A phenylalanine sits amid the helices of this binding site on a tetratricopeptide repeat protein from Haemophilus, surrounded by hydrophobic side chains and several lysines.

Target sequence: SFQSTAWADTLEQQFQQGLTAYEQSDYQTAFKLWLPVAEQGYAEAKFNLSVMYAKGQGVKQDDVEAVKWYRKAAEQGVANAQVILGFSYLLGKGVQVNKSLAKEWFGKACD

Starting minibinder, 87 residues: MRKKLKKFIKKLRKEAKKKGIYGLDELLEEAEKKAEKEGIDDEELIYTLEGFVGAIAANLPPEEKKKFLKESKKELKKLSKEIKKKK

Co-folded model of the target and the binder:
Amino acid sequence: SFQSTAWADTLEQQFQQGLTAYEQSDYQTAFKLWLPVAEQGYAEAKFNLSVMYAKGQGVKQDDVEAVKWYRKAAEQGVANAQVILGFSYLLGKGVQVNKSLAKEWFGKACD
Amino acid sequence: MRKKLKKFIKKLRKEAKKKGIYGLDELLEEAEKKAEKEGIDDEELIYTLEGFVGAIAANLPPEEKKKFLKESKKELKKLSKEIKKKK
């Protein structure tokens, strides 16, 4: 495992660099910076990757891949991801429609 | 009933405009469009809006969060009862 202080500062710095790139519409740079951050467990990076897949920003649009990342962020308690995951199940975006699961995730977001 | 739901959605959209890369405002707009196009019914919209309340609350300072959750959950419960009476 990594040393928390130095590791956390570097991870946060890369996350912020990705955000800067994203706000300038440099989606390829944002994706490149956020992917390793998300793989190391940073919940907001997982959420941002999911949005990029959902919109085709810096990557080919892919609702299935978007849902995989939404779910990872939602499991870490990211309320935005929980709402979007619920919506995905409600409408069958990247997953089969499951209204019971949709309701469950919407409820978790409001916890 | 639709009118009251639309008013509540407008309130949530105002709160959501301050947030996120994706923007909860954009998601609320999509949910409203799907409800209008009969993609989701009023009952489904209610529990969808519960989710949006939670997401907005997560981005508020603790004092505002408590107040927002209390007021929003009370209003949603009232709207949910009105939808069930209609059925």

That residue, target Phe87, meets the binder's second and third helices. All structures and outcomes here are computed predictions, and no binding has been measured. Each design makes substitutions in the incumbent, the best binder so far.

## Positions 26 and 54

What do E26F and G54D do to the starting binder?

Prediction: The modelled interface deteriorates sharply. Binder Glu26 originally grazes target Lys55, and Gly54 lies near target Ala79, Ala109 and Cys110. A carboxylate may suit that nonpolar spot poorly, but the variant has no reliable pose to inspect.

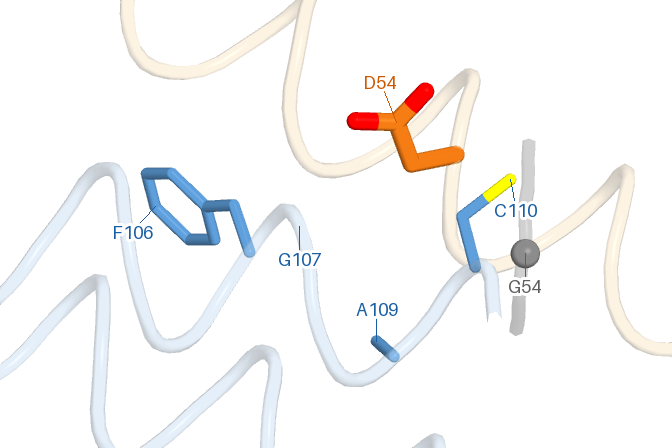
G54D, with the old residue gray, the new one orange, and target Phe106, Ala109 and Cys110 blue. Dashes in these pictures mark polar contacts in a single prediction; the text counts only contacts that most of the models share.

## Positions 27 and 47

How do L27F and Y47W fare?

Prediction: This design scores above the start and becomes the incumbent. Binder residue 27 still rests on target Ile84, and residue 47 on target Lys103 and Phe106. Larger side chains may cover these partners more fully, though either substitution could be responsible.

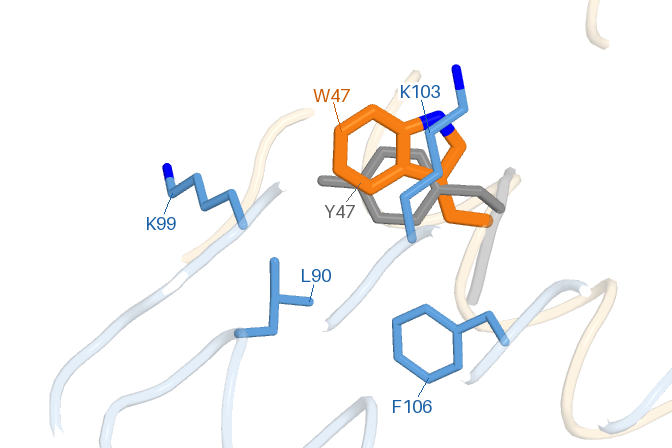
Y47W beside target Leu90, Lys99, Lys103 and Phe106.

## Positions 30 and 44

What follows from E30D and E44N?

Prediction: Predicted affinity falls steeply. Binder Glu30 touches target Phe87 and pairs with Lys93, whereas the shorter Asp30 holds no lasting contact. Binder Asn44 keeps target Leu90 but loses the salt bridge to Lys99. Reach and charge both seem to matter.

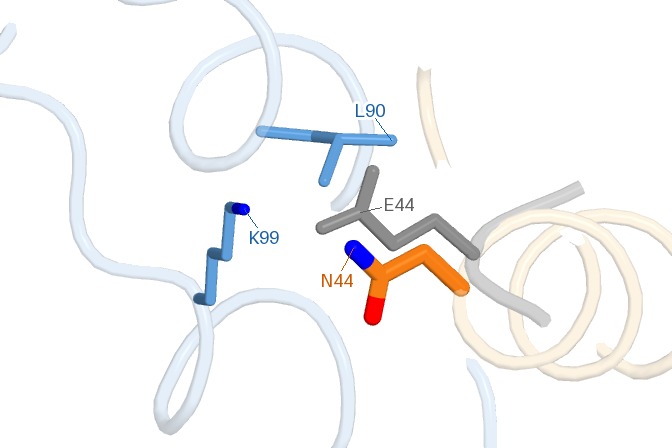
E44N with target Leu90 and Lys99.

## Positions 27 and 54

What happens with the polar substitutions F27N and G54S?

Prediction: The modelled interface improves, and both are kept. Binder residue 27 leaves target Ile84 for Phe87 and Leu91 and hydrogen-bonds to Lys93. Binder Ser54 settles against target Ala109 and Cys110, which glycine only brushes. The pose also shifts, bringing binder Leu28 onto target Phe87, so the gain may extend beyond these two positions.

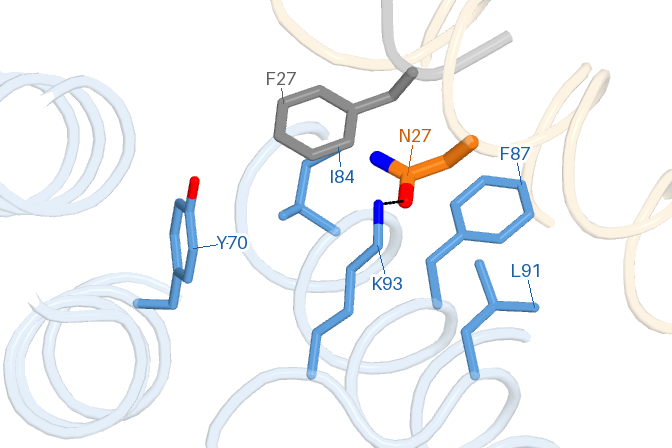
F27N among target Ile84, Phe87, Leu91 and Lys93.

## Positions 30 and 55

How does the binder respond to E30F and A55L?

Prediction: It scores far below the incumbent and cannot be placed with confidence. Phenylalanine cannot replace binder Glu30's salt bridge to target Lys93, and leucine may crowd the spot where binder Ala55 meets target Val83.

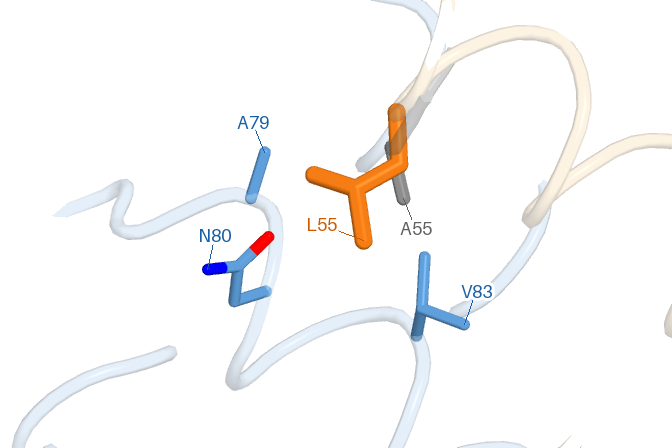
A55L near target Ala79, Asn80 and Val83.

## Positions 21 and 55

What do the charges added by I21D and A55R change?

Prediction: Modelled affinity falls a long way, and no dependable pose emerges. In the incumbent, loop residue Ile21 skims target Asn80, while Ala55 sits on target Val83. A long, charged arginine plausibly fits badly there, although Asp21 may contribute.

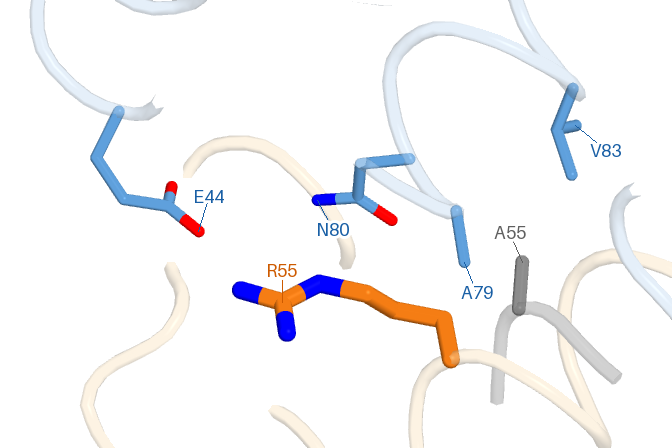
A55R with the target's Glu44, Ala79, Asn80 and Val83.

## Positions 27 and 48

Where do N27V and T48I leave the design?

Prediction: It scores far below the incumbent. Binder Ile48 adds target Leu90 to threonine's partners, Phe87 and Phe106. Binder Val27 touches target Ile84 and Phe87 but gives up Leu91 and the Lys93 hydrogen bond, and binder Tyr22 leaves target Val51 and Lys55. The new packing apparently cannot offset these losses.

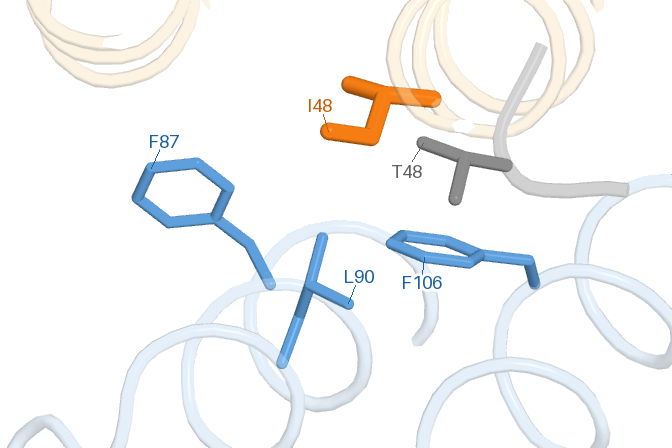
T48I against target Phe87, Leu90 and Phe106.

## Positions 30 and 51

What is the effect of E30A with G51N?

Prediction: The modelled interface deteriorates greatly, leaving the pose uncertain. Binder Ala30 cannot pair with target Lys93. Binder Gly51 lies just within reach of target Val83, Phe106, Ala109 and Cys110, where asparagine may lack room.

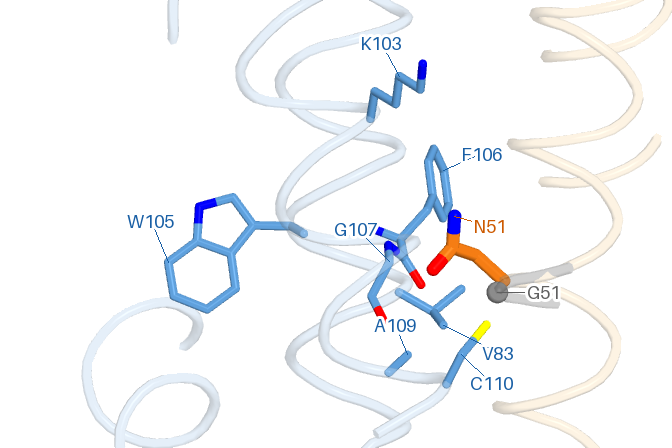
G51N laid onto the earlier design's pose, near target Val83, Phe106, Ala109 and Cys110.

## Positions 28 and 44

How do L28E and E44R compare with the incumbent?

Prediction: Expected affinity falls sharply, with no trustworthy pose. The first substitution puts a charge where binder Leu28 covers target Phe87. The second turns the partner of target Lys99 positive, probably replacing attraction with repulsion.

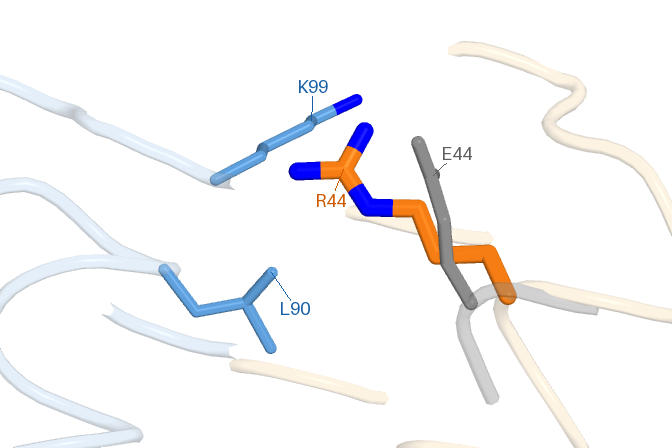
E44R overlaid on the earlier design's pose, beside target Leu90 and Lys99.

## Positions 22 and 55

What comes of Y22D together with A55L?

Prediction: The pair scores far below the incumbent. Binder Tyr22 lies against target Val51 and Lys55, while Asp22 finds no stable partner. Binder Leu55 reaches target Ala79 and Asn80 as well as Val83, so extra contacts need not mean a better design.

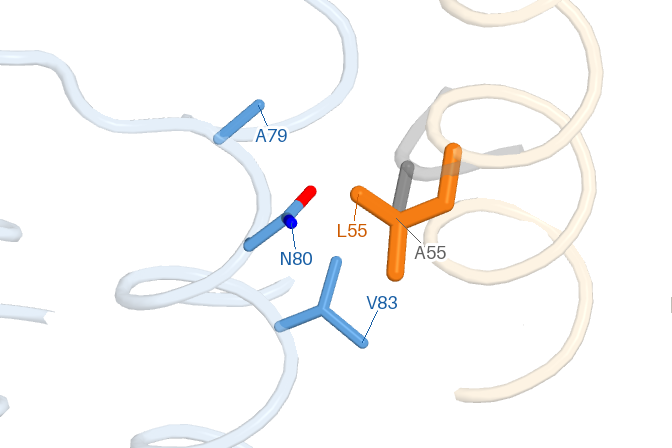
A55L facing target Ala79, Asn80 and Val83.

## Positions 27 and 47 again

What do N27I and W47F bring?

Prediction: The modelled interface deteriorates severely, and the binder's placement is unclear. Its Ile27 side chain cannot hydrogen-bond to target Lys93. Phenylalanine also offers less surface than binder Trp47, which spans target Ala102, Lys103 and Phe106. Either loss could matter.

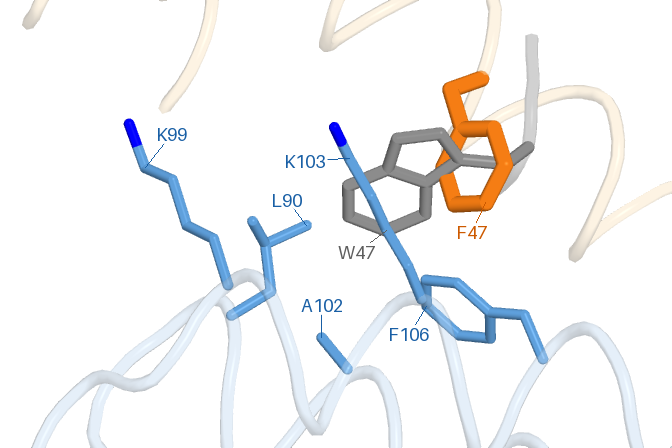
W47F alongside target Ala102, Lys103 and Phe106.

## Positions 50 and 55

How does A55L perform alongside E50M?

Prediction: Computed affinity falls heavily. Binder Met50, like glutamate, only grazes target Cys110. Binder Leu55 again spreads onto target Ala79 and Asn80, while binder Asn59 loses its hydrogen bond to that asparagine. Leucine's recurrence suggests crowding, though it is never tested alone.

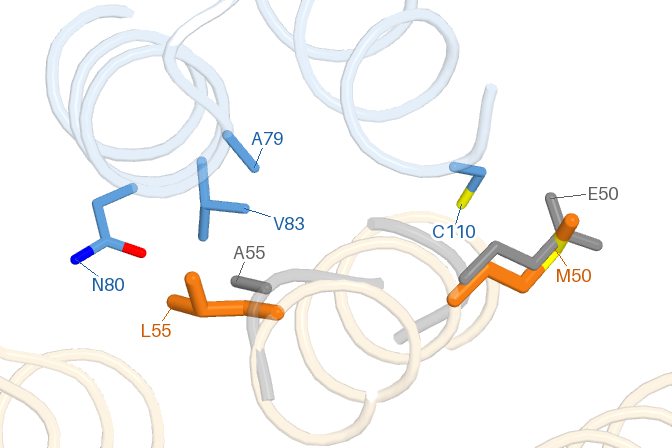
A55L and E50M with target Ala79, Asn80, Val83 and Cys110.

## Positions 39 and 50

What results from G39D and E50K?

Prediction: The design scores below the incumbent. The backbone hydrogen bond from binder Gly39 to target Lys99 disappears, perhaps because the loop needs glycine's flexibility. Binder residue 50 remains at the fringe of target Cys110.

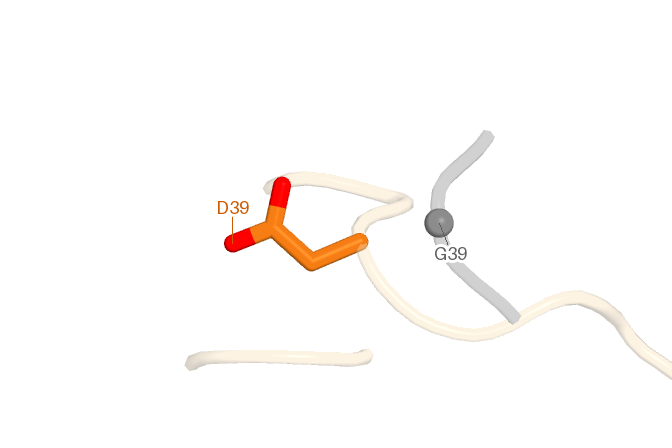
G39D, with no target residue close enough to draw.

## Positions 24 and 55

How do L24R and A55T affect the interface?

Prediction: The modelled interface deteriorates greatly. Binder Leu24 rests on target Val83, but Arg24 merely brushes target Asn80. Binder Thr55 keeps target Val83 and adds Asn80, while binder Tyr22 loses target Val51 and Lys55. Larger, more polar residues may unsettle this patch.

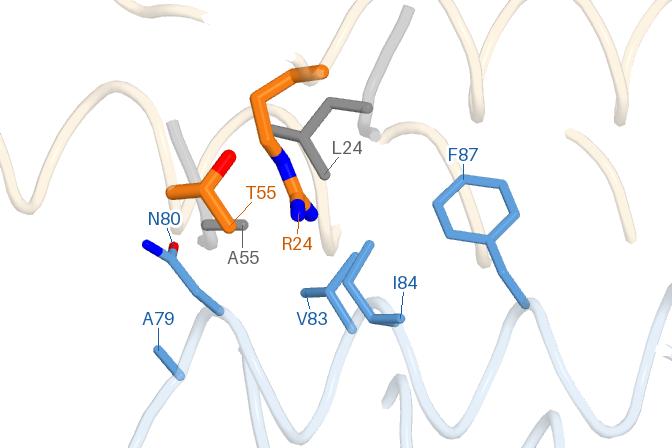
A55T and L24R around target Ala79, Asn80, Val83, Ile84 and Phe87.

## Positions 27 and 30

What if N27L is combined with E30N?

Prediction: Predicted affinity falls far below the incumbent's. Binder Leu27 lies on target Ile84 and Phe87, and binder Asn30 scarcely reaches target Lys93. That lysine loses both its hydrogen bond and its salt bridge, a likely cause.

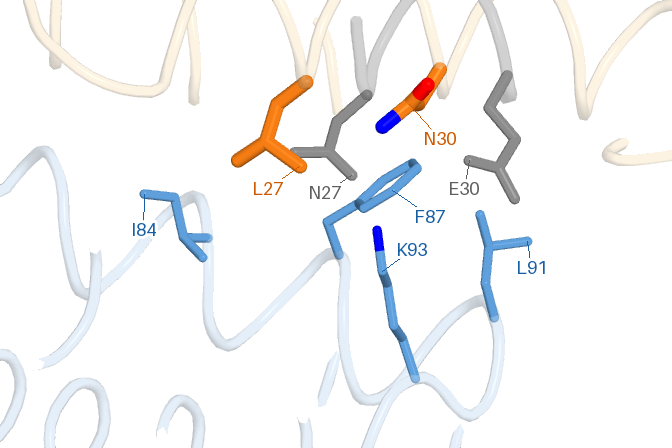
N27L and E30N beside target Ile84, Phe87, Leu91 and Lys93.

## Positions 2 and 52

What do R2M and F52V do?

Prediction: Predicted affinity rises, making this the incumbent. Binder residue 2 has no persistent target contact in either form, and Val52 touches target Phe87 as phenylalanine does. Binder Tyr22 gains packing and a hydrogen bond with target Tyr70, while contacts from binder Leu24 and Ser54 to target Val83 and Ala109, respectively, lapse. Contacts at the substituted positions do not explain the gain.

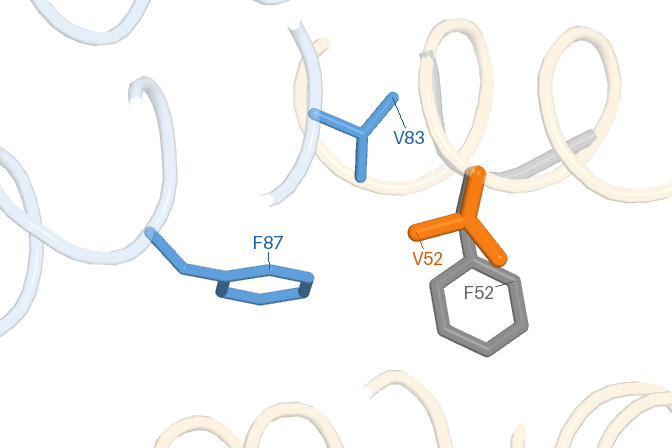
F52V near target Val83 and Phe87.

## The resulting binder

Which design is best overall?

The last one, which scores far above the start and carries R2M, L27N, Y47W, F52V and G54S.

Final sequence: MMKKLKKFIKKLRKEAKKKGIYGLDENLEEAEKKAEKEGIDDEELIWTLEGVVSAIAANLPPEEKKKFLKESKKELKKLSKEIKKKK

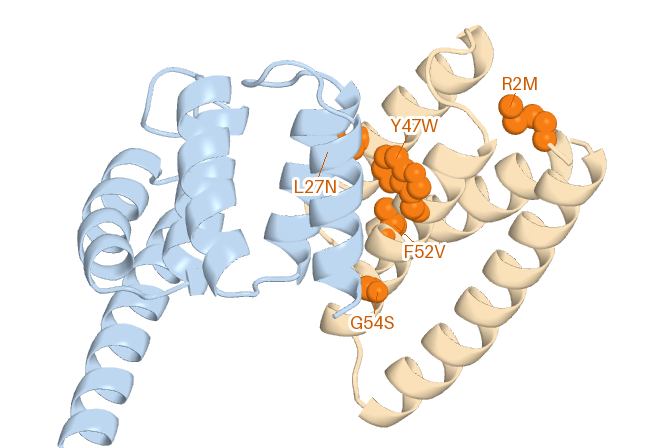
The final complex, with the target pale blue, the binder pale orange and side chains that differ from the start as orange spheres.

## What the target wants

What do the predictions favor?

They favor a largely hydrophobic center. Binder Leu28, Thr48 and Val52 cover target Phe87, binder Ile40 meets target Leu90, and a large aromatic at binder position 47 spans target Leu90, Ala102, Lys103 and Phe106.

Around it, they favor polar partners: binder Asn27 and Glu30 for target Lys93, binder Glu44 and the Gly39 backbone for target Lys99, binder Tyr22 for target Tyr70, and binder Asn59 for target Asn80. Small residues, binder Gly51, Ser54 and Ala55, appear to suit the surface around target Val83 and Cys110.

The predictions disfavor shortening, neutralizing or reversing the glutamates at binder positions 30 and 44, replacing Asn27 with an aliphatic residue, adding charge at 22, 24, 28 or 54, and enlarging 51 or 55. Because every design changes two positions, each of these preferences remains an inference.